# Reading the interface of a minibinder for a RelE/StbE toxin

The target is an addiction module toxin of the RelE/StbE family, or possibly one domain of it. The binding site spans several strands and nearby loops, where arginines lie among hydrophobic side chains.

Target sequence: MKYKVIIRQKAEKQLNKLDDSMKLKIMRYIKQNLNNTDNPKKFGKALRYNLKGFWRYRVENYRIIAKIEKDKLVILIVQIDKRDKIYI

The binder has 68 residues and three helices.

Starting design: SILDLFVAMFEEKAAGLSPENRAKANEQFDEMLADYAKKFAAAKGEGEFRSLVDEHYEVLLDIIAVYQ

Predicted complex (target, then binder):
């Protein structure tokens, strides 16, 4: 059974704000590793606590947050953002 | 303290959430802070401390991402 990626409008807007080089890298990652996969968890990390069903993937310093909907065979990308540093 | 920093950053990032989503995010954030405090007491050395901070900051960002 293969999953299809759907990108939520908010995440699509975030993706479109990136420079072309970074947008291409993220789109390539999604196409190669997430869209049509039979194992959406392979390259990701499950979010903790009561954030069940949500997974995080990384492309350089960017985070892709997705909800895996097994019953629909969908990987719903809800957010794409740059991981900013915490200053101590 | 790092706890104060986490609270300040969470409040800033959570400012735009609906009241309902803010309440859910607050619950998850409180769990994160409790876990941090417990593990901080057990952490030894700069490397473990840095890893602990980085790990919990990632969770803070995850919470915001899910509820915004």
């Amino acid at each position: 059974m293969k999953y299809k990626v759907i990108i939520r409008q908010k995440a699509e807007k975030q993706l479109n704000k990136l420079d072309d080089s970074m947008k291409l890298k993220i789109m390539r990652y999604i196409k190669q590793n997430l869209n049509n996969t039979d194992n959406p968890k392979k390259f990701g990390k499950a979010l903790r606590y009561n954030l069940k069903g949500f997974w995080r993937y990384r492309v350089e310093n960017y985070r892709i947050i997705a909800k895996i909907e097994k019953d629909k065979l969908v990987i719903l990308i809800v957010q794409i953002d740059k991981r900013d540093k915490i200053y101590i | 303290s790092i706890l104060d920093l986490f609270v300040a950053m969470f409040e800033e990032k959570a400012a735009g959430l609906s009241p309902e989503n803010r309440a859910k995010a607050n619950e998850q954030f409180d769990e994160m802070l409790a876990d941090y405090a417990k593990k901080f007491a057990a952490a030894k050395g700069e490397g473990e401390f840095r890893s602990l901070v980085d790990e919990h900051y990632e969770v803070l960002l995850d919470i915001i991402a899910v509820y915004q």

All structures and binding outcomes here come from computation, and none has been measured. Each variant is made from the current lead, initially the starting design, and compared with it. Changes always refer to binder residues.

## The target's C-terminal loop and nearby arginines

Q: M9, on binder helix 1, rests against target I86. What does M9->A do?

A: The variant ranks about the same, and the current lead stays. Alanine has no lasting contact with the target, while binder L5 now meets target I88. The methionine's contact appears dispensable here.

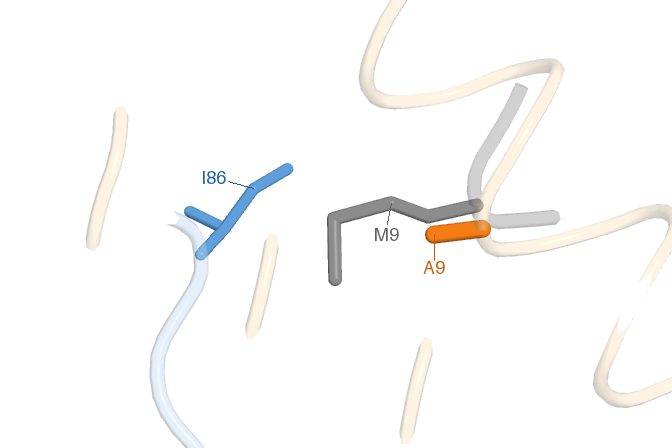
M9->A beside target I86, with the old side chain in gray, the new one in orange and target residues in blue. Here and below, any dashes link polar atoms that lie close in one sampled model; only those that persist from model to model count as bonds in the text.

Q: Y57, on binder helix 3, also lies against target I86. How does Y57->K fare?

A: It ranks far lower and is set aside. The model cannot place the binder reliably. A flexible, charged lysine is probably a poor substitute for an aromatic ring against isoleucine.

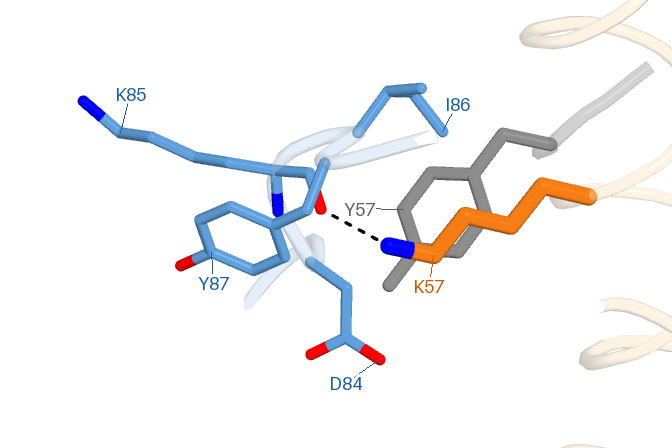
Y57->K with target D84, K85, I86 and Y87.

Q: E27, on binder helix 2, has no lasting target contact. L61, on helix 3, leans on target R63 and hydrogen-bonds to it through the backbone. What follows from E27->K + L61->E?

A: The pair is computed to be strongly unfavorable and is dropped. No dependable complex emerges. Position 61 may need a nonpolar surface even beside an arginine, though either change could be responsible.

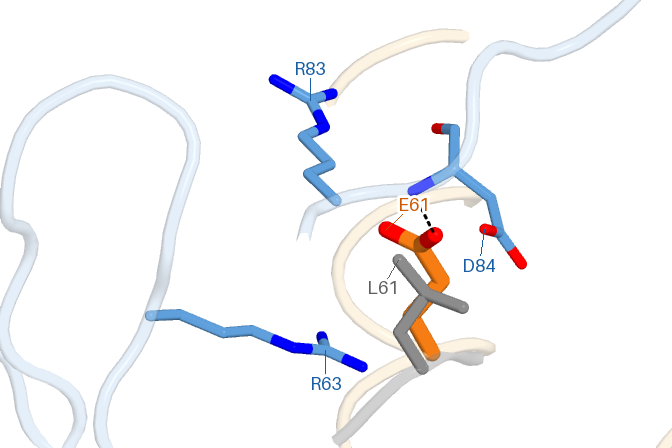
L61->E near target R63, R83 and D84.

Q: K13, on binder helix 1, forms a salt bridge with target D84. D35, on helix 2, pairs with target R48 and hydrogen-bonds to Y49. What about K13->D + D35->Q?

A: By the model, this variant is far less likely to bind, so the current lead stands. Its placement is uncertain. The new aspartate might repel target D84, and glutamine cannot balance the charge of R48, but these effects are not separated.

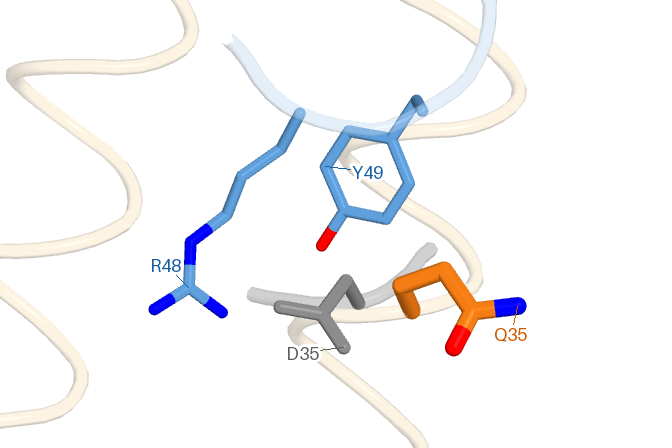
D35->Q beside target R48 and Y49.

Q: On binder helix 3, Y57 touches target I86, while D62 touches L47 and forms salt bridges with R56 and R63. Where does Y57->N + D62->E rank?

A: Far lower, and neither change is kept. With no reliable binding arrangement to inspect, both the lost ring and the longer acid are plausible causes.

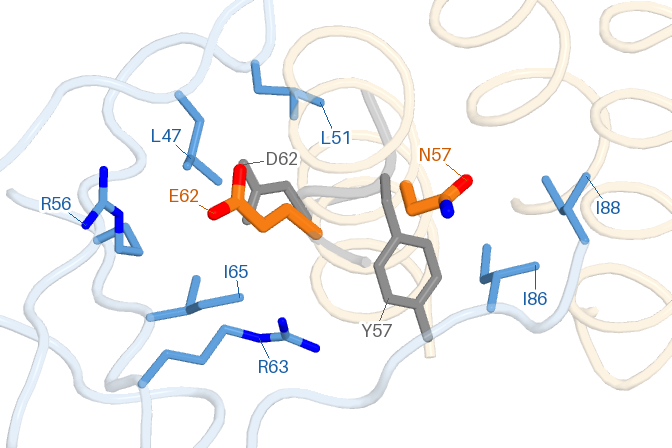
Y57->N + D62->E among target L47, R56, R63 and I86.

## Helix 2 and the loop around target Y49

Q: Binder K13 pairs with target D84, and E31, on helix 2, only grazes target Y49 and N50. What does K13->L + E31->L do?

A: The pair is predicted to stabilize the complex, and this variant becomes the current lead. L13 gives up the salt bridge, while L31 settles against target Y49. Binder D54 also gains a salt bridge with target R83. Leucine covering the tyrosine ring is a likely benefit, although neither change is tested alone.

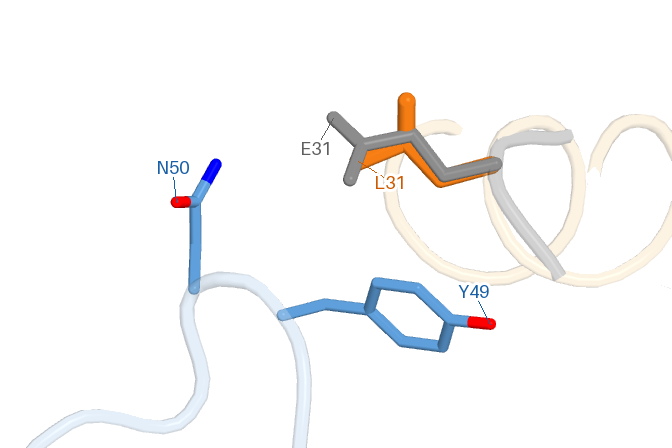
E31->L beside target Y49 and N50.

Q: Next along binder helix 2, M32 lies against target Y49. How does M32->E fare?

A: It ranks far higher and is carried into the current lead. Glutamate keeps the contact with target Y49 and adds a salt bridge to R48, whose backbone now hydrogen-bonds with binder Q28. Glutamate probably suits both neighbors, offering its carbon stem to the ring and its charged tip to the arginine.

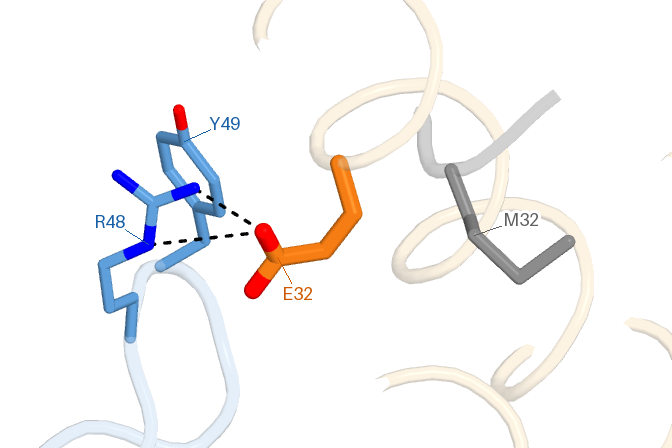
M32->E beside target R48 and Y49.

## The strand surface around target I65

Q: Binder L31 touches target Y49, and A65, late in helix 3, sits against target I65 and D81. What comes of L31->Y + A65->Y?

A: The changes are predicted to destabilize the complex greatly and are discarded. Y31 still meets target Y49. Y65 spreads across target R63, I65, Q79, D81 and K82, hydrogen-bonding to the target backbone, but binder L61 loses its packing against R63. Added bulk may disturb the fit despite the new contacts.

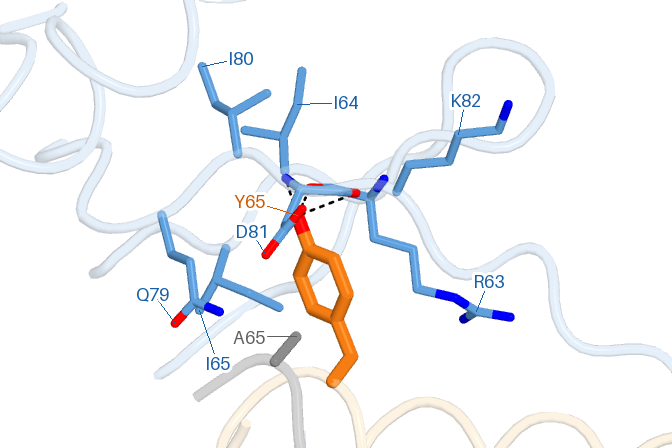
A65->Y among target R63, I65, Q79, D81 and K82.

Q: A42, on binder helix 2, has no persistent target partner, while A65 meets target I65 and D81. What about A42->G + A65->L?

A: This variant ranks far lower and is not kept. L65 additionally reaches target R63 and Q79, while binder F6, R50 and V53 lose contact with target I88. A larger residue at 65 may shift the helix, or glycine may loosen helix 2.

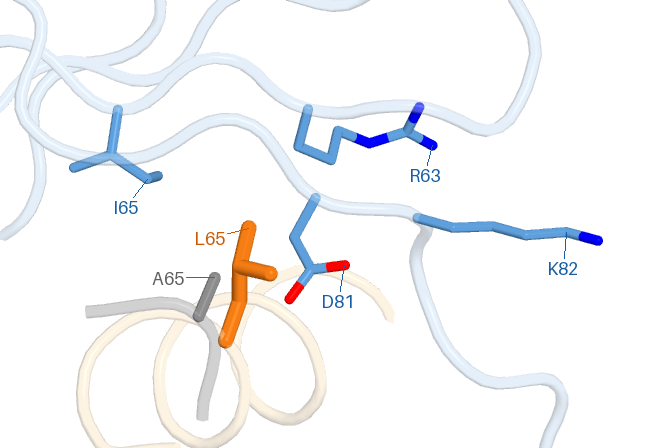
A65->L among target R63, I65, D81 and K82.

## The target's R48 loop and strand arginines

Q: Q28, on binder helix 2, hydrogen-bonds to the backbone of target R48 and N50 and touches Y49 and L51. Binder L31 also meets Y49. What does Q28->R + L31->V do?

A: Binding becomes far less likely, by the model, and the current lead is unchanged. No trustworthy arrangement is found. Arginine may not reproduce glutamine's hydrogen bonds, and valine may fall short of the ring.

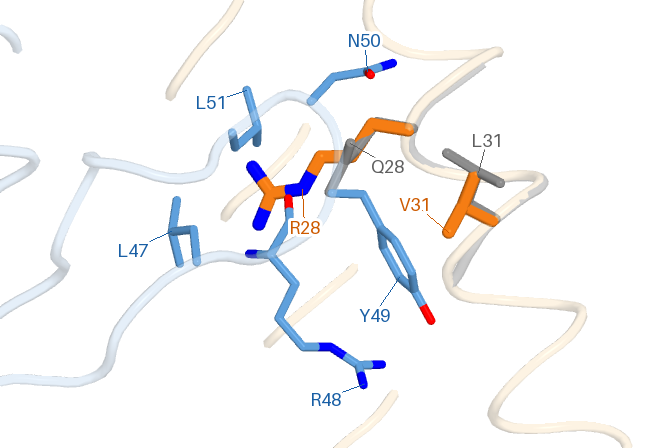
Q28->R + L31->V overlaid on the earlier design's pose, near target R48, Y49, N50 and L51.

Q: Binder E32 engages target R48 and Y49, and R50, on binder helix 3, hydrogen-bonds to the backbone of target I88. How does E32->Y + R50->F compare?

A: It is computed to be highly unfavorable and is left behind. The binder's position is unresolved. Each ring replaces a charged group that makes a polar contact, so either loss could matter.

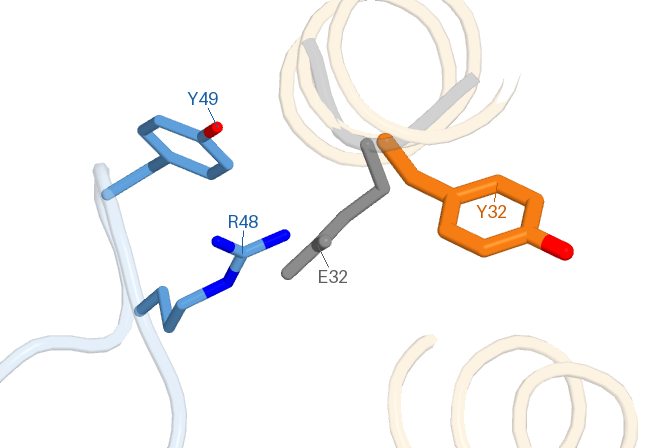
E32->Y overlaid on the earlier design's pose, beside target R48 and Y49.

Q: V7, on binder helix 1, has no lasting target contact. E58, on helix 3, forms salt bridges with target R58 and R63. What follows from V7->T + E58->D?

A: The result is computed to be favorable, and both changes enter the current lead. D58 keeps those salt bridges, adds another with target R83, rests against R56 and makes a backbone hydrogen bond to R63. T7 stays clear of the target. The shorter acid probably fits the arginine cluster more closely, though its effect is not isolated.

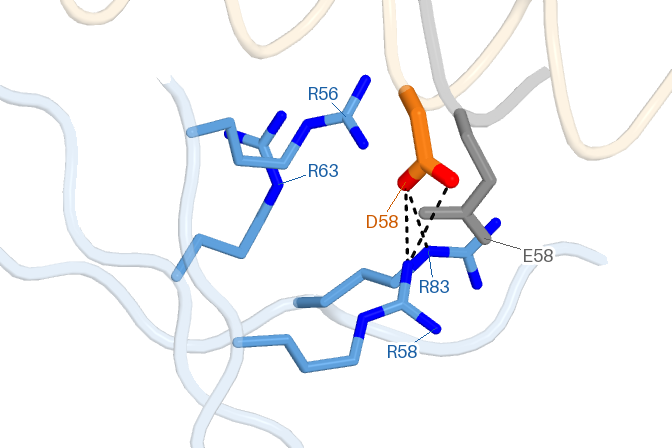
E58->D among target R56, R58, R63 and R83.

Q: Binder E32 pairs with target R48 and touches Y49, while binder D62 pairs with target R56 and R63 and touches L47. What does E32->D + D62->T do?

A: It ranks far lower and is dropped. The model settles on no reliable complex. Aspartate may lack the reach needed at 32, and threonine removes the charge at 62.

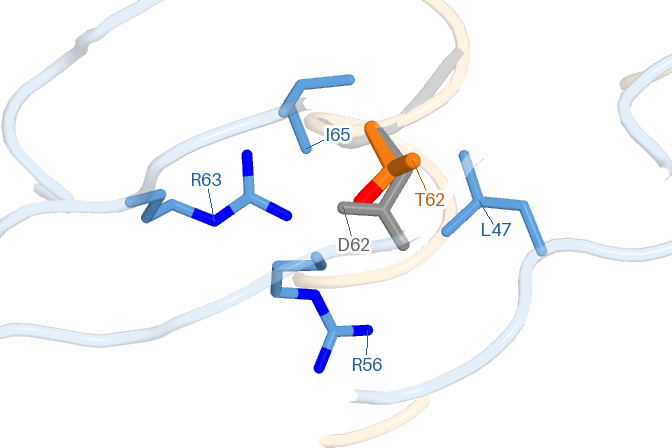
D62->T overlaid on the earlier design's pose, near target L47, R56, R63 and I65.

Q: With binder E32 still engaging target R48 and Y49, what happens with E32->Y alone?

A: This change is predicted to destabilize the complex severely, so glutamate stays. Tyrosine still touches target Y49 and hydrogen-bonds to the backbone of R48, but the salt bridge is gone. Together with the methionine comparison, this suggests that charge pairing is what sets glutamate apart.

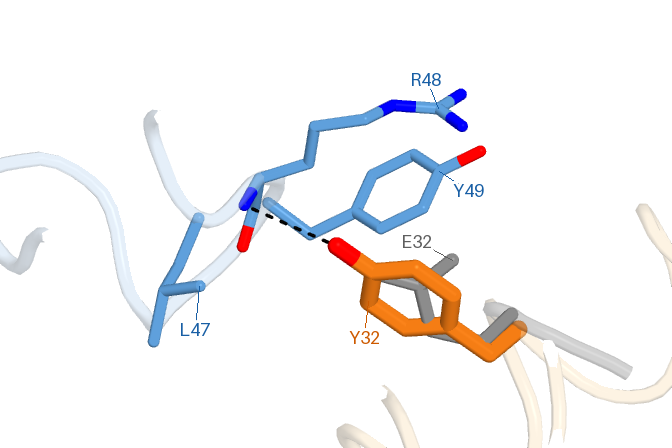
E32->Y beside target L47, R48 and Y49.

Q: Y36, on binder helix 2, only brushes target R48. How does Y36->Q fare?

A: The variant ranks far lower, and tyrosine is retained. Q36 makes no lasting target contact, and binder M9 loses touch with target I86. These contacts do not explain so large an effect.

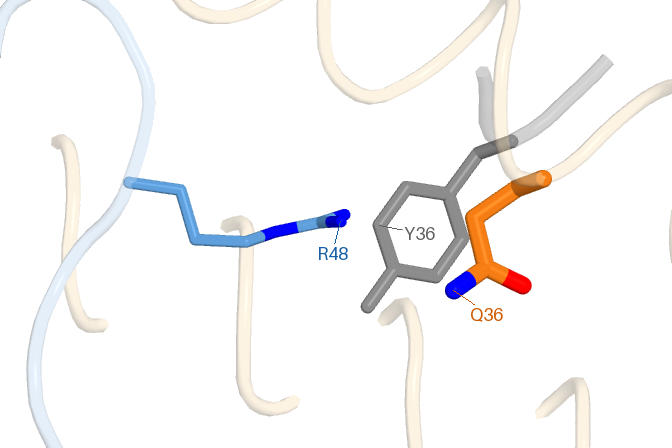
Y36->Q near target R48.

## Helix 3 and the surface around target L47

Q: I2, on binder helix 1, touches target I88. Binder D62 lies against target L47 and pairs with R56 and R63. What comes of I2->F + D62->Y?

A: The pair is computed to be very unfavorable and is not adopted. The binder shifts: F2 has no steady partner, Y62 meets target L47, R48 and K52, and binder Q28 loses its hydrogen bonds to the target loop. Replacing the acid with a bulky ring may drive the shift, though F2 could contribute.

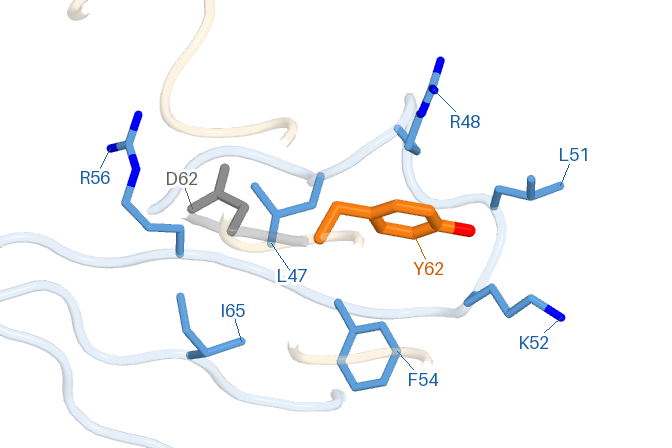
D62->Y among target L47, R48, K52 and R56.

Q: Binder E32 engages target R48 and Y49, and V66, on helix 3, nestles against target L51 and F54. What about E32->N + V66->A?

A: The model makes this variant much less likely to bind, and it is set aside. Its binding geometry is uncertain. Asparagine lacks the charge and alanine covers less hydrophobic surface, so both may cost something.

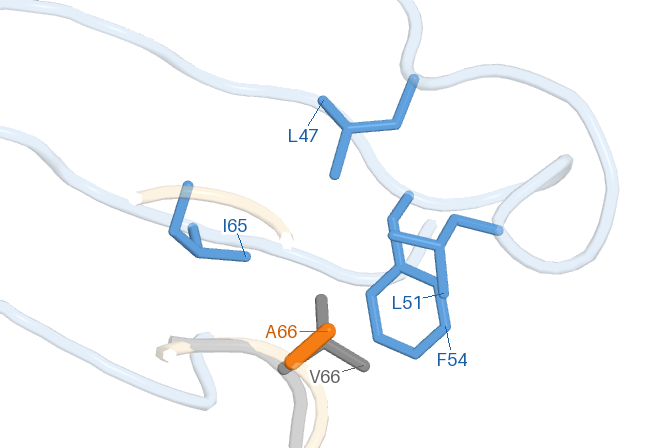
V66->A overlaid on the earlier design's pose, near target L47, L51, F54 and I65.

Q: Binder L61 leans on target R63, and its neighbor D62 pairs with target R56 and R63. Where does L61->I + D62->G rank?

A: Far below the current lead, which stays. No dependable placement emerges. Glycine removes the acid, and both new residues tend to suit helices less well than those they replace, so charge and helix shape may both suffer.

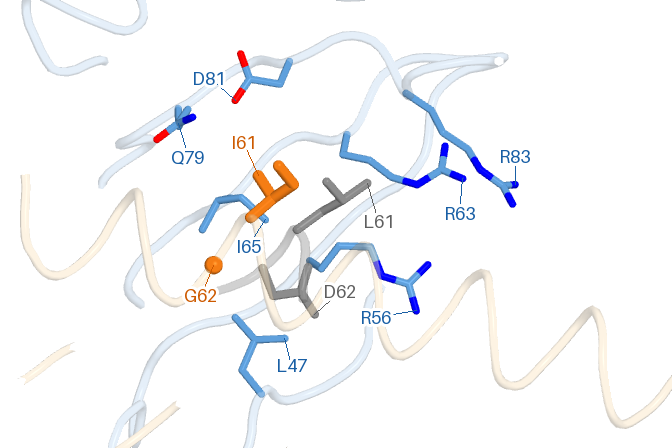
L61->I + D62->G among target L47, R56, R63 and I65.

## What this target wants from a binder

The best design overall carries V7->T + K13->L + E31->L + M32->E + E58->D. It ranks far higher than the start, and its interface is predicted with confidence.

Final design: SILDLFTAMFEELAAGLSPENRAKANEQFDLELADYAKKFAAAKGEGEFRSLVDEHYDVLLDIIAVYQ

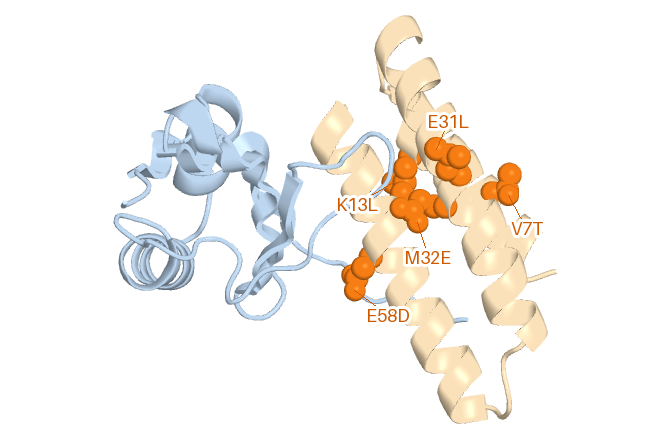
The whole final complex, with the target pale blue, the binder pale orange and side chains that differ from the start as orange spheres.

The predictions favor acids of suitable length facing the target's arginines. The clearest case is binder E32, which pairs with target R48 while lying against Y49, with binder D35 alongside. On helix 3, D58 and D62 together engage target R56, R58, R63 and R83. Every variant replacing D62 ranks far lower, though each carries another change.

Around these charges, the favored designs place binder L31 against target Y49, Y57 against I86, L61 against R63, and V66 against L51 and F54. They also keep binder Q28 for hydrogen bonds to the target backbone, a small alanine at 65, and Y36, whose role is unclear. Helix 1 offers hydrophobic residues to target I86 and I88, although binder M9 appears dispensable in the starting design.

The predictions argue against tyrosine at binder position 32, glutamine at 36 and lysine at 57. Paired changes also suggest avoiding bulk at 65 and the loss of aspartate at 62.